# Mutations at the interface of an antibody Fv with a RusA endonuclease

A tryptophan on a β-strand, surrounded by aliphatic and charged side chains, is the most distinctive residue of this site. The target is a RusA family crossover junction endodeoxyribonuclease from Bacillota, and the binder is an antibody Fv. Nothing here is measured; all structures and outcomes are computational predictions.

Target sequence: MIKMVLDIPPSVNHCYVNIAGQRKGRKLTEAAKNWKLLAGYEANQAKRKQGWIYPDKDEKIVLLLWAFWPDRRPRDMNNCHKLLPDALENVLFENDKNVLVRDMDFSFDAKRPRLEIVVARKDEVDVNETQY

Starting design: VH: QVQLVQSGAEVKKPGSSVKVSCKASGYRFTFYEINWVRQAPGQGLEYLGIIQPSSGYTNYNEKFKGRVTITADKSTSTAYMELSSLRSEDTAVYYCARQPFFYFGAPKRNDVWGQGTMVTVSS VL: DVVMTQSPLSLPVTLGQPASISCRSSQSLLDKHGFTELYWFQQRPGQSPRRLIYQASNRDSGVPDRFSGSGSGTDFTLKISRVEAEDVGVYYCMQNIDYPYTFGQGTKLEIK

This is the structural model for those sequences.
């Protein structure tokens, strides 16, 4: 398994915009693109420092997520479920179709809002256990 | 109750090897790294290396490169540290310690240390 | 390797009086996420080490509030506001910014 820290991703409403003059497509905002680039960079650094072995494309990968919100406004982790597997594809695993995302807990830290993430093979962790 | 229990004291001759065990209980063994630290008599703490039990990944202090081997057995929740080509200056108490998971956030868990294993190297 | 330098190495203190231990690192201990990777350990006579302070200033669970950590960058301090008999032992700072992790030489706290 590997462990890493990421910034909180942009909200769903700030990840996509409509393409001018088109009705069929949406594109990522600059904030969402930048977040994905930084997440990929962090993942690549963690991979090198922690000895991540690239999984076979049929292996199941689990993402365990802990959120640290900057304030007590209502939030959910839906942005993490959309952007994070995409950002990690071709860095930690080939295909996000075998990626299981698990929201473990949330807390508050105004000074250092963040996601703490464990990336593991499914057989390395018990995904039914809520205490780590 | 979270616990690390180490193997007993050993007396070794120069040029031999020692293997110290560290049995974990009361927590998810594969979820935490195990660190190895030693302390020569009357001296400070010195870091040997770390193992990630889930993957077997290790990182060694280069001072001990080629002489130290750290392993883990997931089925017995036991970490091992082996030091080869022993010298008199390797006489020390050897500790295993559990590194807390998600050290940056809350909730935090305290560190856990083994009781220490005295290794004496004498001719 | 990151060099950790403690001062003083021997610290005799009168019961009930404050104590202060300095630690200096050869490089900044501020990581890219804004955490300061400086740790304080206590080793009582005949015992294994125990962490007191994590990330420069945070007390571990069960550590008395008379212990406090401060500092940033390369200069750090552990303070004991009122020394008690149970505080006798050796205190170590440790960095966790770069591998291998390294300790200071230790500061032996004794009661006068």

Numbering runs sequentially along each chain rather than following an antibody scheme. Each mutant derives from the running best, initially the starting design, and is compared with it.

## Heavy-chain threonine 30 to proline and phenylalanine 101 to leucine

Heavy-chain Thr30, in CDR-H1, hydrogen-bonds to the backbone of target Glu124, while Phe101, in CDR-H3, rests against target Lys3, Trp66 and Val118. With proline and leucine in their places, predicted affinity falls sharply, and no reliable complex emerges. Proline may distort CDR-H1, although the two effects cannot be separated.

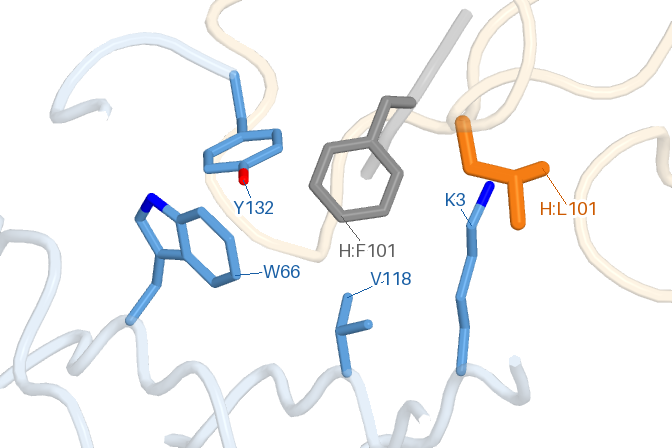
Heavy-chain phenylalanine 101 to leucine is overlaid near target Lys3, Trp66 and Val118, with the old side chain gray, the new orange and the target blue. Dashes in these pictures mark polar contacts in a single prediction; the text counts only contacts that most of the models share.

## Heavy-chain phenylalanine 31 to proline and glycine 105 to proline

Heavy-chain Phe31 lies among target Met1, Leu64, Val125 and Tyr132, and its backbone hydrogen-bonds to target Lys3. The heavy-chain Gly105 backbone bonds to target Glu116. The double proline mutant is predicted to bind far more weakly and cannot be placed with confidence. Loss of the aromatic ring and of two backbone amide hydrogens is a plausible cause.

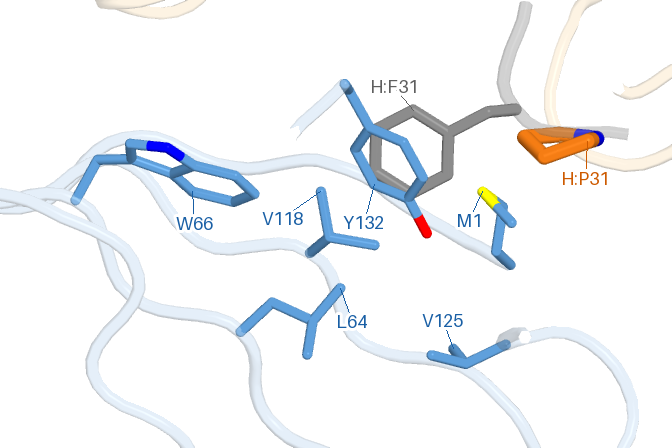
Heavy-chain phenylalanine 31 to proline is shown with target Met1, Leu64, Val125 and Tyr132.

## Heavy-chain tyrosine 32 to arginine and phenylalanine 104 to tyrosine

Heavy-chain Tyr32 grazes target Tyr132, and heavy-chain Phe104 contacts target Val5. These mutations are predicted to weaken binding greatly, leaving the Fv's position uncertain. An added charge and hydroxyl may suit this partly hydrophobic surface poorly.

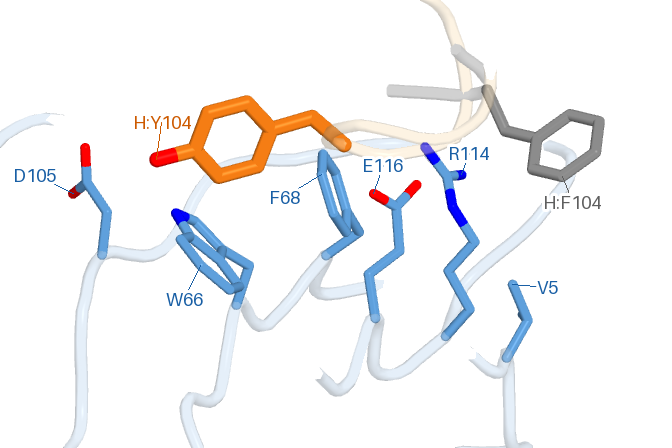
Heavy-chain phenylalanine 104 to tyrosine is overlaid near target Val5, Trp66 and Glu116.

## Heavy-chain phenylalanine 31 to tryptophan and tyrosine 57 to histidine

Heavy-chain Phe31 occupies the hydrophobic patch around target Leu64. In CDR-H2, Tyr57 lies along target Lys49, Gln50 and Gly51, bonding to the Lys49 backbone. Predicted affinity rises with tryptophan and histidine, and this mutant becomes the running best.

Heavy-chain Trp31 trades target Tyr132 for Val118 and keeps the other contacts, while heavy-chain His57 bonds to the backbones of both target Arg48 and Lys49. The larger ring and extra hydrogen bond may together outweigh a lost salt bridge between heavy-chain Glu33 and target Lys3.

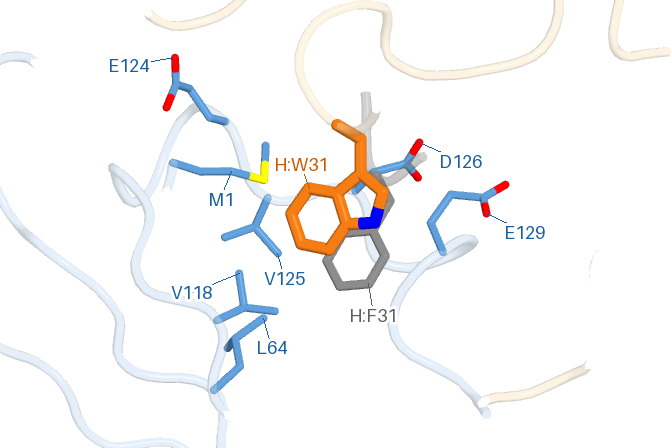
Heavy-chain phenylalanine 31 to tryptophan is shown with target Met1, Leu64, Val118 and Val125.

## Heavy-chain serine 54 to phenylalanine and tyrosine 103 to histidine

Heavy-chain Ser54 hydrogen-bonds to the target Met1 backbone, and heavy-chain Tyr103 leans on target Val5 and Glu116. The mutant is predicted to bind more weakly and is set aside.

Heavy-chain Phe54 reaches target Ile53, Arg121 and Glu124, heavy-chain His103 bonds to target Glu116, and heavy-chain Phe104 gains target Ile117. These additions apparently fail to repay the lost Met1 bond and Val5 contact.

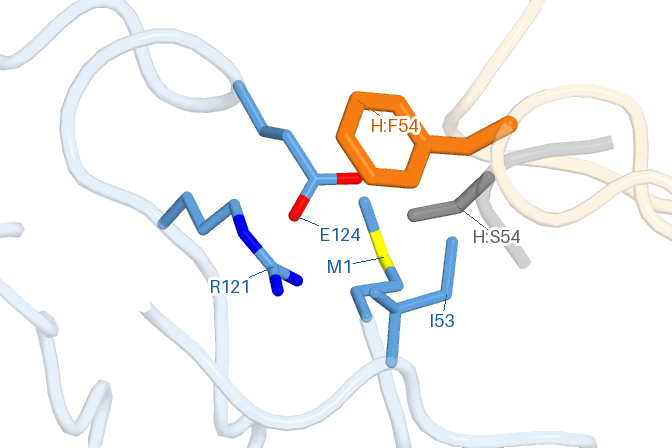
Heavy-chain serine 54 to phenylalanine appears beside target Met1, Ile53, Arg121 and Glu124.

## Heavy-chain phenylalanine 101 to glutamine and phenylalanine 102 to proline

In the running best, heavy-chain Phe101 touches target Lys3 and Tyr132, whereas its neighbor Phe102 has no consistent partner. Glutamine and proline are predicted to strengthen binding, and both are carried forward. Neither holds a steady contact with the target, so contacts do not explain the gain. Proline might favor a useful CDR-H3 shape.

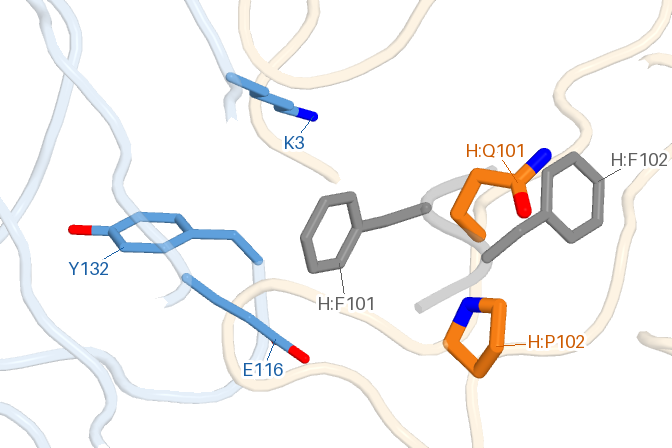
Heavy-chain phenylalanine 101 to glutamine and phenylalanine 102 to proline appear with target Lys3, Glu116 and Tyr132.

## Heavy-chain threonine 30 to valine and light-chain phenylalanine 35 to asparagine

Heavy-chain Thr30 now only brushes target Met1 and Glu124. Light-chain Phe35, in CDR-L1, lies against target Arg112 and Arg114. Predicted affinity falls steeply when both are replaced, and no dependable pose results. Asparagine lacks the broad aromatic face that suits arginine, which may contribute.

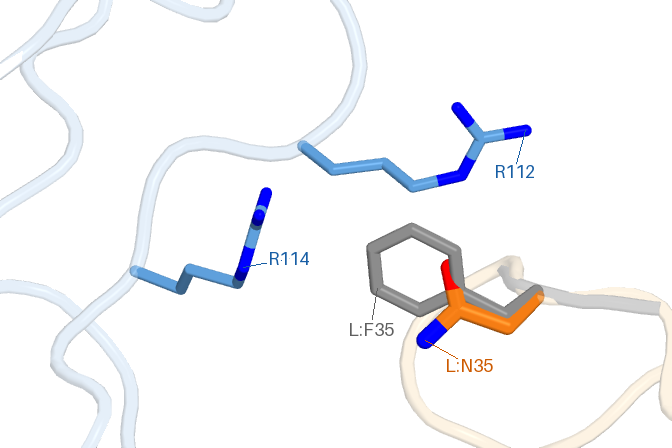
Light-chain phenylalanine 35 to asparagine is overlaid near target Arg112 and Arg114.

## Heavy-chain serine 54 to asparagine and light-chain glycine 34 to tyrosine

Heavy-chain Ser54 bonds to the target Met1 backbone, and the light-chain Gly34 backbone bonds to target Arg112. Enlarging both residues is predicted to weaken binding severely. The complex is too uncertain to interpret, but either hydrogen bond may depend on a small residue.

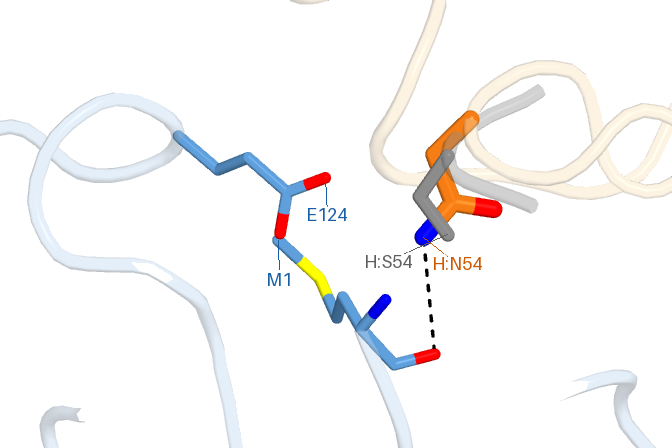
Heavy-chain serine 54 to asparagine is shown with target Met1 and Glu124.

## Heavy-chain histidine 57 to tyrosine and glycine 105 to serine

Heavy-chain His57 bonds to the target Lys49 backbone and covers target Gln50 and Gly51, while heavy-chain Gly105 skims target Trp66. This mutant is predicted to bind much more weakly and has no reliable placement. Because the starting design accommodates tyrosine at position 57, the lost glycine is the likelier cause.

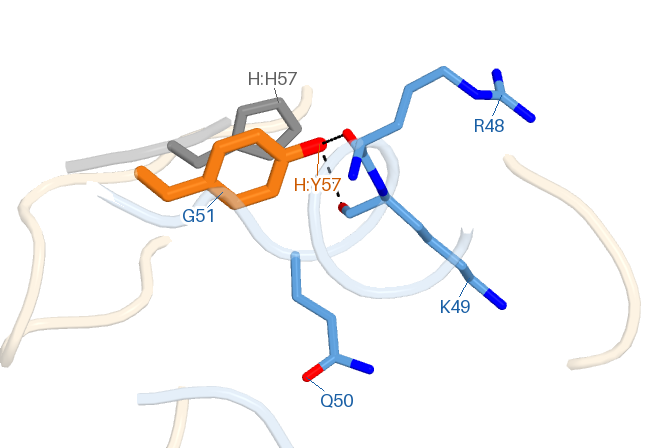
Heavy-chain histidine 57 to tyrosine appears beside target Arg48, Lys49, Gln50 and Gly51.

## Heavy-chain arginine 28 to asparagine and arginine 109 to glutamate

Heavy-chain Arg28 rests on target Asp126, and heavy-chain Arg109 bonds to the target Gln131 backbone. Without the two arginines, predicted affinity falls.

Heavy-chain Asn28 bonds to the target Glu124 backbone, but heavy-chain Glu109 finds no stable partner and heavy-chain Phe104 loses contact with target Trp66. A more negative binder probably suits this acidic stretch less well.

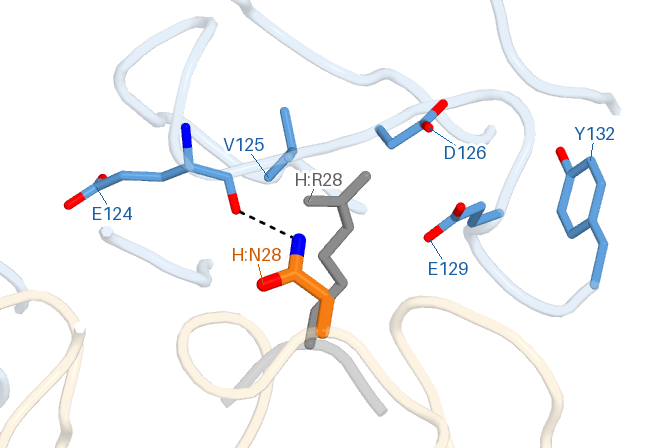
Heavy-chain arginine 28 to asparagine is shown with target Glu124, Asp126 and Glu129.

## Heavy-chain glycine 105 to aspartate and light-chain glycine 34 to arginine

Heavy-chain Gly105 lightly touches target Trp66, and light-chain Gly34 bonds through its backbone to target Arg112. The charged replacements are predicted to weaken binding greatly, so the running best stands. No trustworthy pose is available, but aspartate could repel target Glu116, arginine could repel target Arg112, and either loop may need glycine's flexibility.

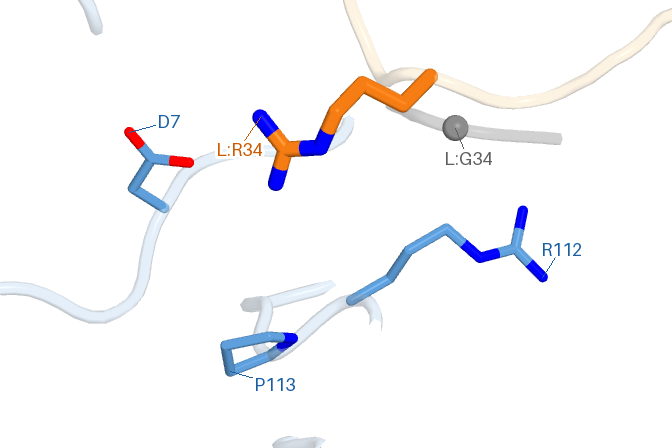
Light-chain glycine 34 to arginine appears beside target Asp7, Arg112 and Pro113.

## Heavy-chain glutamine 52 to tyrosine and proline 107 to phenylalanine

Heavy-chain Gln52 contacts target Gln50, while heavy-chain Pro107 has no lasting contact. With aromatic residues at both positions, the mutant is predicted to bind more tightly and becomes the running best.

Heavy-chain Tyr52 stays on target Gln50, and heavy-chain Phe107 settles among target Lys3, Trp66, Val118 and Tyr132. New hydrogen bonds link heavy-chain Trp31 and Ser54 to target Glu124, and heavy-chain Gly105 to target Glu116. Some packing by heavy-chain Tyr103 and light-chain His33 and Phe35 is lost. Covering the Trp66 patch plausibly drives the gain, though neither mutation is tested alone.

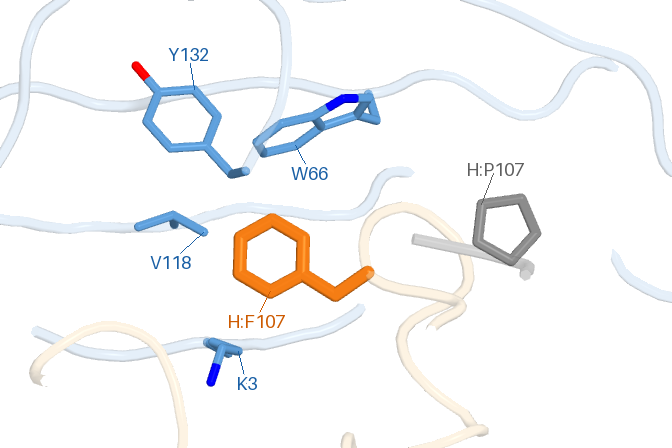
Heavy-chain proline 107 to phenylalanine is overlaid near target Lys3, Trp66, Val118 and Tyr132.

## Heavy-chain tyrosine 32 to phenylalanine and phenylalanine 104 to serine

Heavy-chain Tyr32 now bonds to the target Tyr132 backbone, and heavy-chain Phe104 spans target Lys3, Met4, Glu116, Ile117 and Val118. Predicted affinity is essentially unchanged by the mutations, which are not retained.

Both new residues make only glancing contacts, while light-chain His33 regains target Val5. The contacts do not readily explain this tolerance, which suggests that the ring at position 104 matters less than its many neighbors imply.

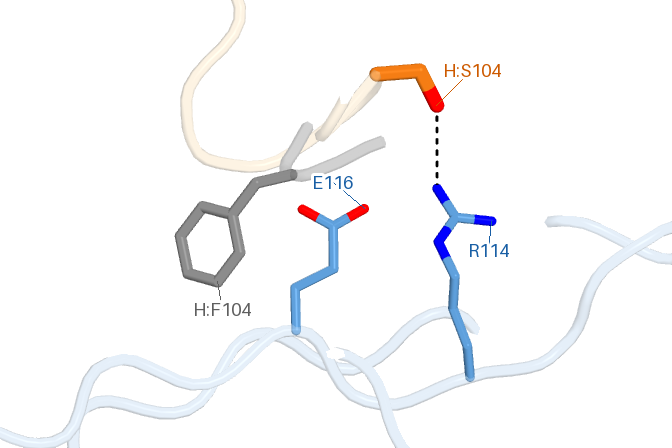
Heavy-chain phenylalanine 104 to serine is overlaid near target Arg114 and Glu116.

## Heavy-chain threonine 30 to isoleucine and light-chain aspartate 60 to alanine

Heavy-chain Thr30 grazes target Met1 and Glu124, and light-chain Asp60, in CDR-L2, has no regular target partner. The mutant is predicted to bind about as tightly as the running best, which stays in place.

Heavy-chain Ile30 rests against target Glu124, and packing is gained at target Val5, Arg114 and Gln131. Lost hydrogen bonds to target Glu124 and Glu116 may offset these additions.

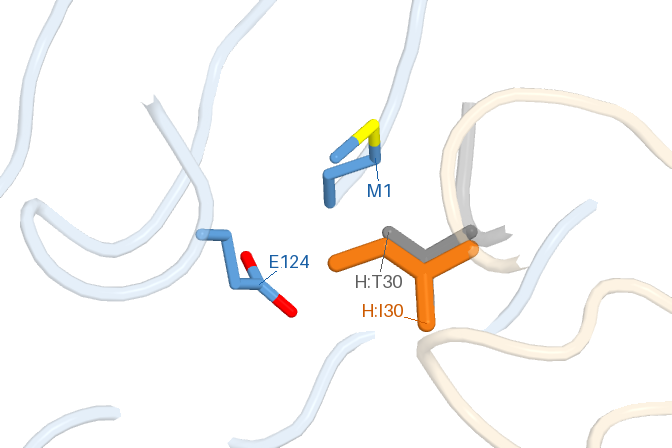
Heavy-chain threonine 30 to isoleucine is shown with target Met1 and Glu124.

## The final design and what the target favors

The best design overall carries six heavy-chain mutations: phenylalanine 31 to tryptophan, glutamine 52 to tyrosine, tyrosine 57 to histidine, phenylalanine 101 to glutamine, phenylalanine 102 to proline and proline 107 to phenylalanine. It is predicted to bind far more tightly than the starting design, through a confidently modelled interface.

Final design: VH: QVQLVQSGAEVKKPGSSVKVSCKASGYRFTWYEINWVRQAPGQGLEYLGIIYPSSGHTNYNEKFKGRVTITADKSTSTAYMELSSLRSEDTAVYYCARQPQPYFGAFKRNDVWGQGTMVTVSS VL: DVVMTQSPLSLPVTLGQPASISCRSSQSLLDKHGFTELYWFQQRPGQSPRRLIYQASNRDSGVPDRFSGSGSGTDFTLKISRVEAEDVGVYYCMQNIDYPYTFGQGTKLEIK

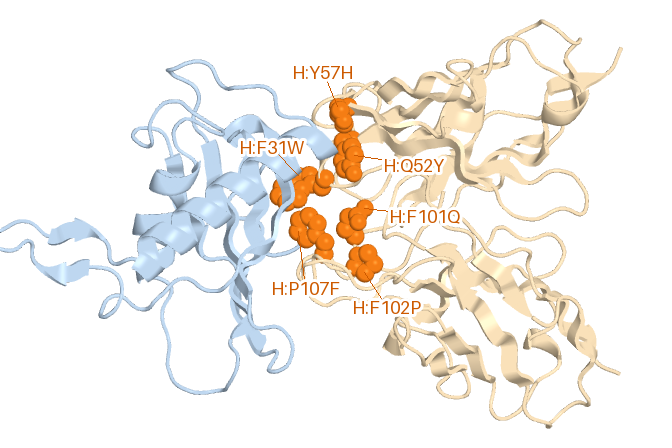
The final complex shows the target in pale blue, the binder in pale orange and the mutated side chains as orange spheres.

The predictions favor large aromatic residues at heavy-chain positions 31 and 107, covering the surface formed by target Leu64, Trp66, Val118 and Tyr132. Alongside it, they favor heavy-chain Ser54 and His57 for hydrogen bonds to the target backbone, and heavy-chain Tyr52 against target Gln50. They also support keeping heavy-chain Tyr103 on target Val5, light-chain Phe35 against target Arg112, and heavy-chain Arg28 and Arg109 near the target's acidic tail. Heavy-chain positions 101, 102 and 104 need not be aromatic.

Because the mutations come in pairs, each preference is an inference. Within that limit, the predictions argue against proline at heavy-chain positions 30 and 31, larger residues at heavy-chain position 54, added negative charge near the target's tail, and replacing heavy-chain Gly105 or light-chain Gly34.